# A minibinder's interface with a bacterial helix-turn-helix protein

The target is a bacterial HTH cro/C1-type domain-containing protein, possibly one domain of it: MEQVSLKIGERLKEIRNTRHLTLDEAAELTGVSKPMLGQIERGQSSPTINVLWKISTGLKIPLSFFCRQPETEYTVAGLSEKEMITEEDGGMRAYPLFPFDPARNVEVFYIEFDAGVQHDSMPHVEGVEEYIFLVQGALKMIIGGKEVVLQEKQSIRFGADISHTYHNVSDEVCTVYNVIFYPDN

The starting design is a 63-residue minibinder: MSKEKKDIIEIIEYLIELAKKEGKKDVAESLEDLYEALVKSKGDPRSYYPFERKIREIIKEAQ

A model of the two together, with the target as the first chain:
């Protein structure tokens, strides 16, 4: 309880500084008074649930952001076999490069599809969009019943809150980067 | 347990205690149900975004 309360103040100051917001500007965005925001940042006041909701809504950050570790200046990501997710009996391998980031509402995967593999994806939450950047191979997609084929170096942005299918129609491993944008929390 | 799951569990636990302290029993109960669903899940979901959204919906109802 007390430890999370201190984190809230630190994370609030972090996001405000990262976005170059004054306390006045943050107060305008959140509807929380400038003195209250200042007290929260300094650890002098613990926000109520209503105040937390206002801050989360006004700054467009999920509530779990307040429990996160401070950001570093940059992050290098690589492929981790330990964190790899397999689908289609191992024919589809998804490597989390940048797991869901509550501050950015984004998630990034590197995905491999063995030749001929088809994967049916369940619709995501309403408002989710995806980008697919094709690196190698060819990928047939069916999005809401409409078919499109991506060739190497082509990319697509689509609404992922409808059913969609990925099908590697090539005779080699198909590799893509997949960026998923979530609507505001 | 993943870092995302730990952060979500921690904020849910905090909000449960806060809701109880504020006398918002229905909010605390809804958060407790969400906590149980998250903790009892046998595998990690592809994304924790639905849980993040649900937390915000629950505490919005406390307005």
């Amino acid at each position: 309880m007390e430890q999370v309360s201190l984190k809230i103040g630190e994370r609030l100051k972090e996001i405000r500084n990262t976005r170059h917001l004054t306390l006045d500007e943050a107060a305008e965005l959140t509807g929380v008074s400038k003195p209250m925001l200042g007290q929260i940042e300094r650890g002098q006041s613990s926000p109520t649930i209503n105040v937390l909701w206002k801050i989360s809504t006004g700054l467009k950050i999920p509530l779990s952001f307040f429990c996160r570790q401070p950001e570093t200046e940059y992050t290098v990501a690589g492929l981790s076999e330990k964190e790899m997710i397999t689908e289609e009996d191992g024919g589809m391998r998804a490597y989390p490069l940048f797991p869901f980031d509550p501050a950015r509402n984004v998630e990034v995967f590197y995905i491999e599809f063995d030749a001929g593999v088809q994967h049916d994806s369940m619709p995501h939450v309403e408002g989710v969009e995806e980008y697919i950047f094709l690196v190698q191979g060819a990928l047939k997609m069916i999005i809401g019943g409409k078919e499109v084929v991506l060739q190497e170096k082509q990319s697509i942005r689509f609404g992922a809150d409808i059913s969609h299918t990925y099908h590697n129609v090539s005779d080699e491993v198909c590799t893509v980067y997949n960026v998923i944008f979530y609507p505001d929390n | 347990m993943s870092k995302e799951k730990k952060d979500i569990i921690e904020i849910i636990e905090y909000l449960i205690e806060l809701a109880k302290k504020e006398g918002k029993k229905d909010v605390a109960e809804s958060l407790e149900d969400l906590y149980e669903a998250l903790v009892k899940s046998k595998g990690d979901p592809r994304s924790y975004y639905p849980f993040e959204r649900k937390i915000r919906e629950i505490i919005k109802e406390a307005q």

The site is largely helical. The binder's helix 1 runs past the target's M1, V4, I8, T48, I49 and C67. Its helix 3 meets the target's W53, F100 and Y182, and both helices reach the target's L63 and S64.

Every structure and binding outcome here comes from prediction, and none from measurement. Each step makes several substitutions in the baseline, the best design so far, so explanations are inferences about a group of changes.

## Helix 1 and the target's helical face

Q: In step 1, would E10L, E22F and S47T hurt the binder's grip on the target?

A: Yes, predicted binding weakens sharply. In the baseline, binder E10 forms a salt bridge with target K7, and binder E22 hydrogen-bonds to the backbone of target I49. Leucine and phenylalanine side chains can do neither, though threonine keeps the kind of hydroxyl that binder S47 offers target Y182. The variant has no reliable docked structure in which to check this.

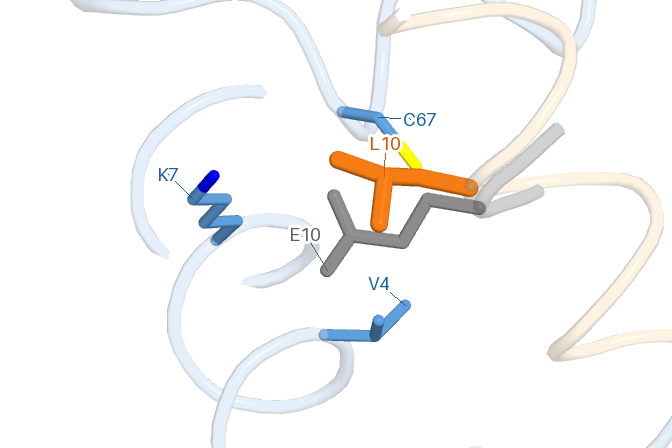
E10L is shown with target V4, K7 and C67, the old side chain in gray, the new in orange and the target's residues in blue. The close-ups each come from a single predicted structure, whose polar contacts are dashed; the text follows the consensus of the predictions, so the two can differ.

Q: Does step 2, with I8V, I11Q and E22F, leave affinity intact?

A: No, predicted affinity drops steeply, and again the binder's placement is uncertain. Binder I8 only grazes target S64, but binder I11 rests against target L63, S64 and C67, a mostly greasy patch that may suit glutamine poorly. E22F is common to both steps so far, which makes it a suspect without isolating it.

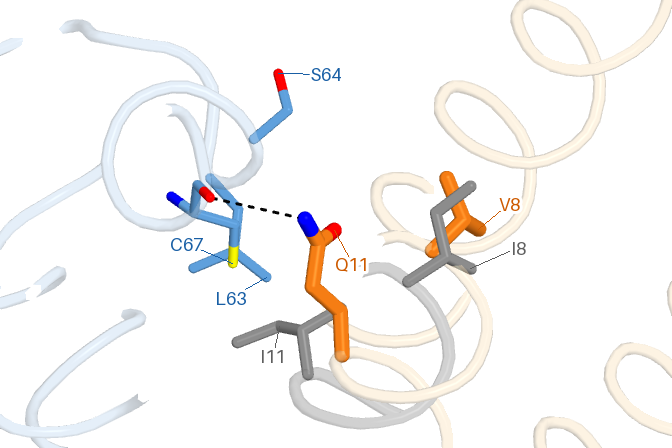
I11Q and I8V are shown with target L63, S64 and C67.

Q: True or false: E10D, I55F and K60E, in step 3, would boost affinity.

A: False; computed affinity goes down. Binder F55 and E60 keep their predecessors' partners, target L63 and W53. Binder D10 still touches target C67 but loses target V4 and the salt bridge to K7. Aspartate has the same charge as glutamate and is one carbon shorter, so reach probably matters here.

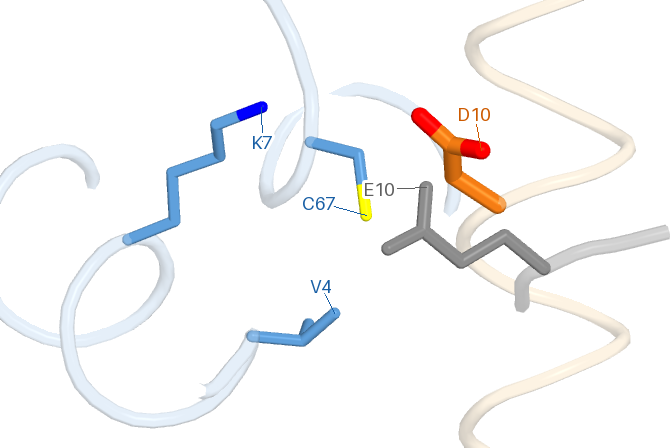
E10D is shown with target V4, K7 and C67.

Q: What is the effect of step 4's D7A, E22M and K60A?

A: Negative, by prediction. Binder A7 still lies against target C67 and R68, and binder A60 against target W53. Binder M22 stays on target I49 but gives up the backbone hydrogen bond and the contact with target T48. That loss is a plausible cause, although the alanines also offer less surface.

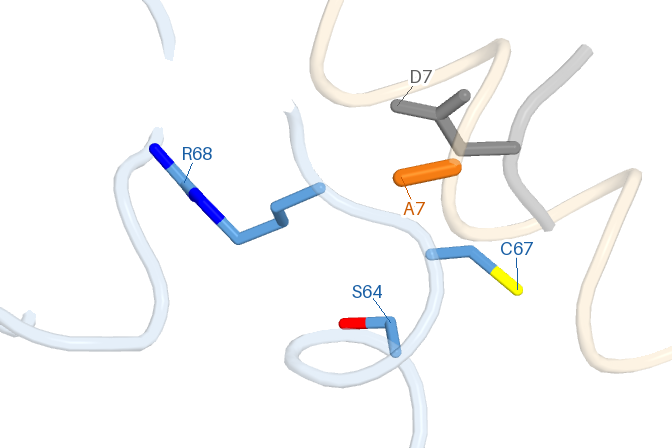
D7A is shown with target S64, C67 and R68.

## Around the target's S64

Q: Are D7N, P45A and E52N, in step 5, deleterious to binding?

A: No, they are predicted to be advantageous, and this design becomes the baseline. Binder N7 retains target C67 and R68, while binder N52 retains target P62 and the hydrogen bond to target S64. Binder A45 brushes target F100, where proline had no steady partner, and binder E4 gains a hydrogen bond to target S64. Shedding negative charge may help, but these small contact changes do not fully explain the gain.

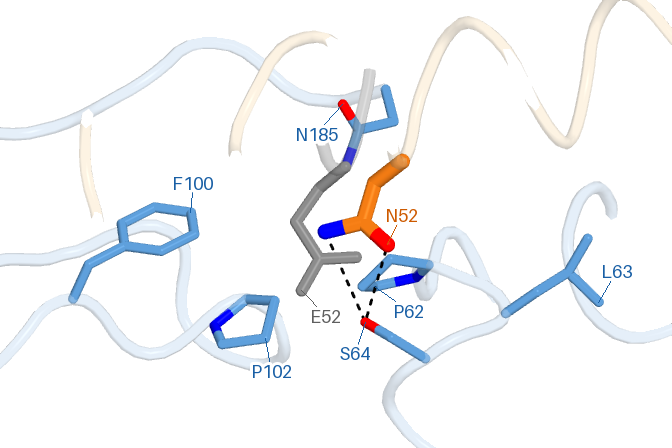
E52N is shown with target P62, L63, S64, F100, P102 and N185.

Q: Would step 6's E4N, E17M and D44S loosen the binder's grip?

A: Yes, modelled binding weakens. Binder N4 trades the hydrogen bond to target S64 and contact with P102 for contact with target F100. Binder M17 lets go of target M1, and binder position 44 remains peripheral. As with position 10, a shorter side chain at position 4 may fall short of its polar partner.

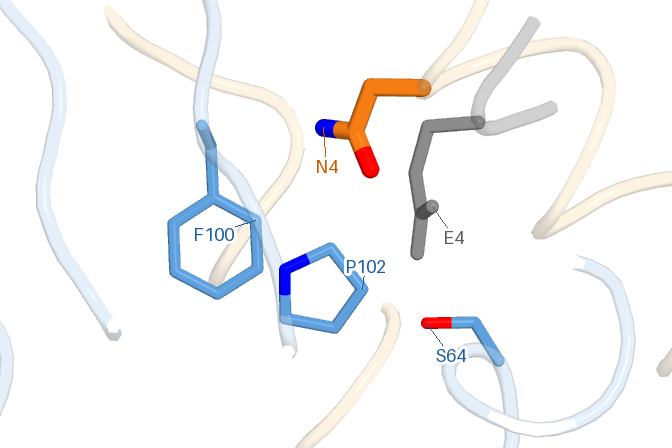
E4N is shown with target S64, F100 and P102.

## Where helices 1 and 3 lie side by side

Q: Does affinity survive L18F, V27K and N52D in step 7?

A: No, it is predicted to fall a long way. Binder L18 sits on target T48 and I49, whereas the larger F18 moves to target M1 and S46. Binder D52 hydrogen-bonds to the backbone of target L63 in place of S64, and binder K27 brings a charge close to the nonpolar target I49. New contacts by binder Y14 and L15 evidently do not compensate.

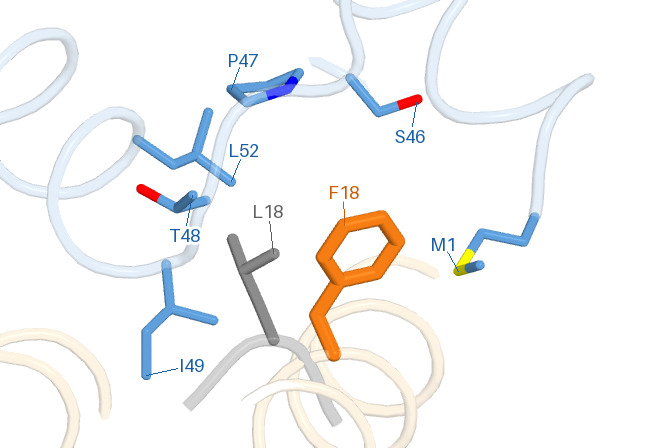
L18F is shown with target M1, S46, P47, T48, I49 and L52.

Q: True or false: step 8's I11F, Y49M and R56L would raise affinity.

A: False; predicted affinity plunges, and no trustworthy complex emerges. Phenylalanine may crowd the space that binder I11 fills beside target L63 and C67. Binder Y49 lies on target F100 and Y182 and hydrogen-bonds to the backbone of target P183, a combination methionine is unlikely to reproduce. Leucine also forfeits binder R56's side-chain hydrogen bonds to target S56, I61 and N185. Which change matters most is unclear.

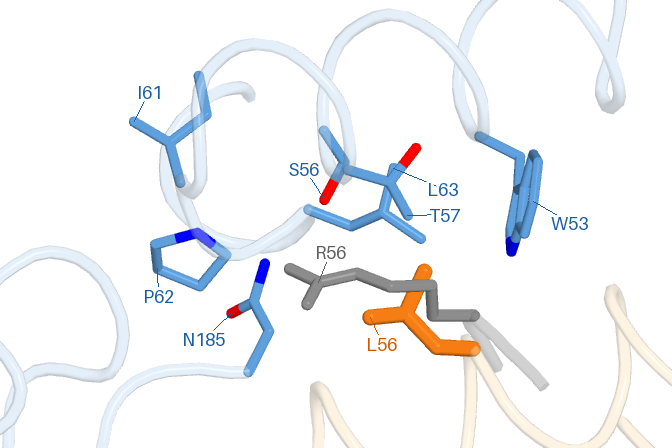
R56L is shown with target W53, S56, T57, I61, L63 and N185.

Q: What verdict describes the effect of Y14L, L18Y and R56H in step 9?

A: Negative, and strongly so in the prediction. Binder Y14 spans target M1, V4 and I8, but the smaller L14 reaches only V4. Binder Y18 leaves target T48, keeps I49 and picks up target S46 and L52. Binder H56 exchanges arginine's hydrogen bonds for packing on target W53. Binder E4, N7 and E10 also lose contacts, suggesting that helix 1 sits less well.

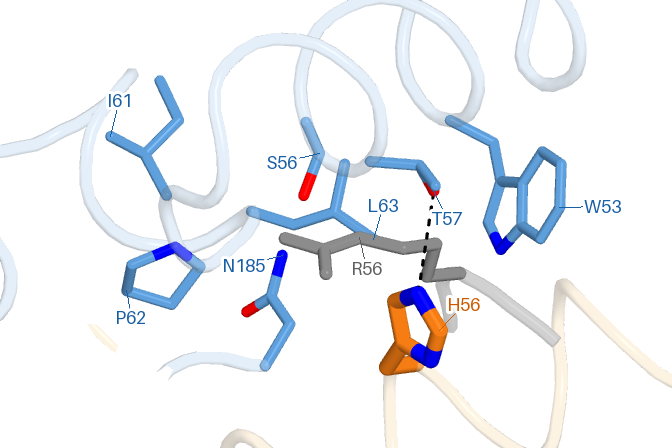
R56H is shown with target W53, S56, T57, I61, L63 and N185.

Q: Is step 10, with E10D, L18F and Y49I, deleterious?

A: Yes, it is computed to be deleterious. Binder D10 again loses target V4 and K7. Binder I49 keeps target F100 but loses Y182 and the bond to P183. This time binder F18 holds target T48 and I49 while adding M1 and S46, yet nearby binder E22 loses its backbone hydrogen bond. A ring at position 18 may rearrange its neighbours.

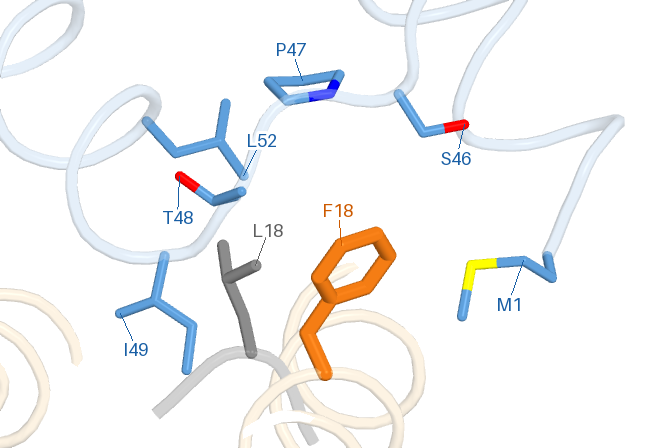
L18F is shown with target M1, S46, P47, T48, I49 and L52.

Q: Would E4R, Y14F and R46K, in step 11, hurt the grip?

A: Yes, predicted binding is much weaker. Binder F14 preserves tyrosine's packing and adds target L52, so its contacts do not explain the decline. Binder K46 loses arginine's salt bridge with target E107. Binder R4 now pairs with that glutamate but abandons target S64 and P102, apparently a poor exchange.

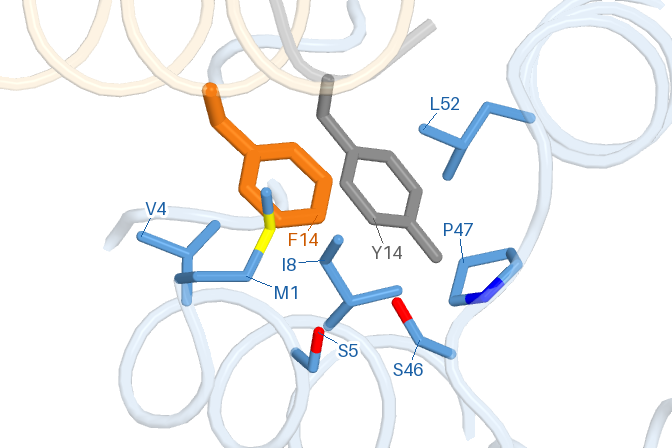
Y14F is shown with target M1, V4, S5, I8 and L52.

## The surface around the target's I49 and W53

Q: Does step 12, with I11M, R56L and I59L, leave affinity intact?

A: It actually increases predicted affinity, giving a new baseline. Binder L56 gives up arginine's polar contacts to nestle against target W53 and L63, and its backbone hydrogen-bonds to W53. Binder M11 keeps target L63 and C67, and binder L59 keeps target I49 and W53. Leucine plausibly suits this nonpolar surface, while methionine can flex to fit. R56L also appears in step 8, so its companions evidently matter.

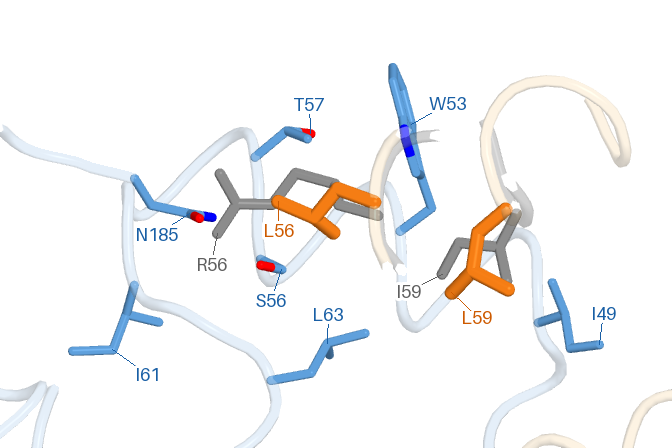
R56L and I59L are shown with target I49, W53, S56, T57, I61, L63 and N185.

Q: True or false: E10R, L18T and A19P would boost affinity in step 13.

A: False; modelled affinity falls heavily, with no dependable binding arrangement. Binder R10 would face target K7 with a like charge, threonine offers target I49 less nonpolar surface than binder L18 does, and proline is likely to distort helix 1. Any of these could contribute.

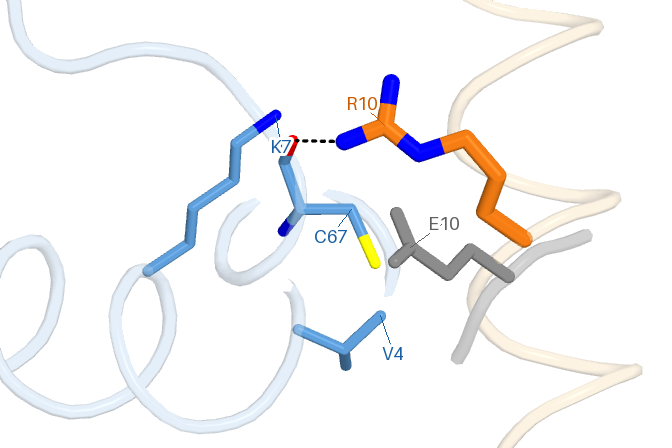
E10R is shown with target V4, K7 and C67.

Q: How do step 14's V27L, A45S and K60R affect binding?

A: Neutral is the prediction, and the baseline stays. Binder S45 replaces alanine's packing on target F100 and Y182 with hydrogen bonds to target E107 and Y182. Binder L27 makes firmer contact with target I49, binder R60 stays on target W53, and binder L18 loses target T48. The gains and losses seem to cancel.

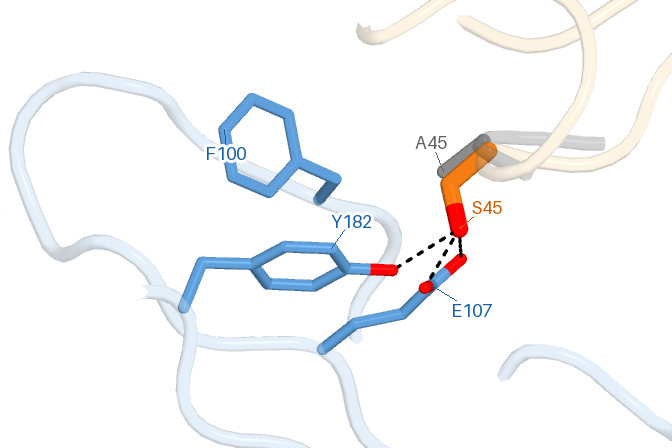
A45S is shown with target F100, E107 and Y182.

Q: Are E22K, R53K and L59V deleterious in step 15?

A: Yes, severely so in the prediction. Binder K22 has no steady contact, losing glutamate's hold on target T48 and I49. A backbone NH wants a hydrogen-bond acceptor, which a lysine side chain cannot supply. Binder position 53 remains marginal, and binder V59 still meets target I49 and W53, though with less bulk. Position 22 is the likeliest culprit.

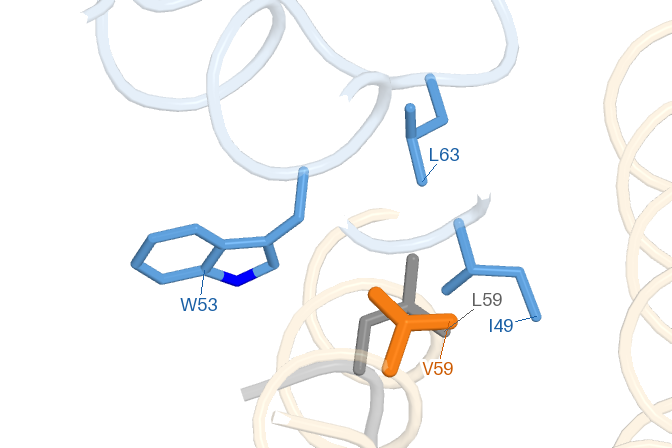
L59V is shown with target I49, W53 and L63.

Q: Would step 16's E4D, I8S and L59Y hurt the binder's grip?

A: Yes, binding is expected to weaken greatly, and the binder cannot be placed with confidence. Aspartate may not reach target S64 as binder E4 does, and serine removes most of the side chain that binder I8 rests on that same residue. Tyrosine may be too large for binder L59's place between target I49 and W53.

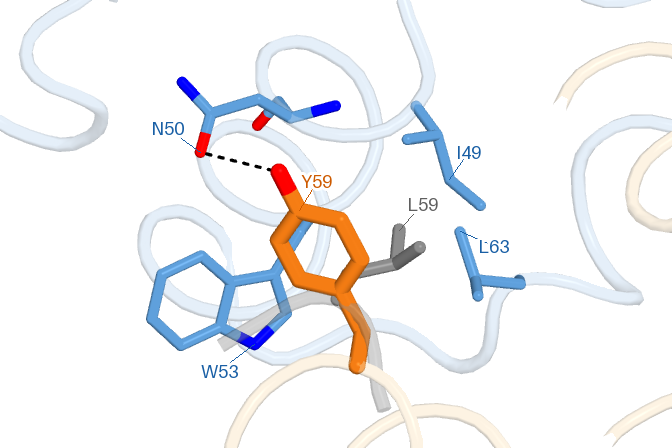
L59Y is shown with target I49, N50, W53 and L63.

## The whole interface

The best design comes from step 12 and carries D7N, I11M, P45A, E52N, R56L and I59L. Its interface is confidently modelled, and it is predicted to bind far better than the start.

Its sequence is: MSKEKKNIIEMIEYLIELAKKEGKKDVAESLEDLYEALVKSKGDARSYYPFNRKILEILKEAQ

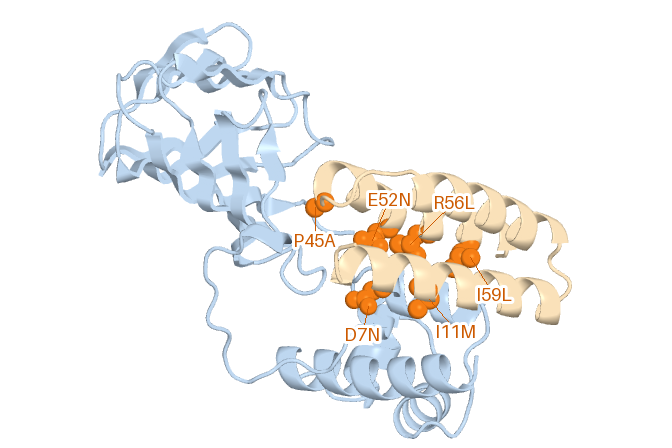
The whole final complex is shown with the target in pale blue, the binder in pale orange and side chains that differ from the start as orange spheres.

What does this target want? No substitution is tested alone, but the predictions favor a nonpolar centre of moderately sized side chains: binder M11 on target L63 and C67, binder L18 on target T48 and I49, and binder L56 and L59 around target W53. They favor tyrosine at binder position 14, over the target's first helix, and at position 49, against target F100 and Y182.

Around that centre, they favor glutamate at binder positions 4, 10 and 22, reaching target S64, K7 and the I49 backbone respectively. Neutral asparagines suit binder positions 7 and 52, while positions 27, 45 and 60 appear to tolerate conservative changes.

The predictions argue against shortening those glutamates, removing or reversing their charge, putting rings at binder positions 11, 18 or 59, shrinking the central nonpolar side chains, or placing proline within helix 1.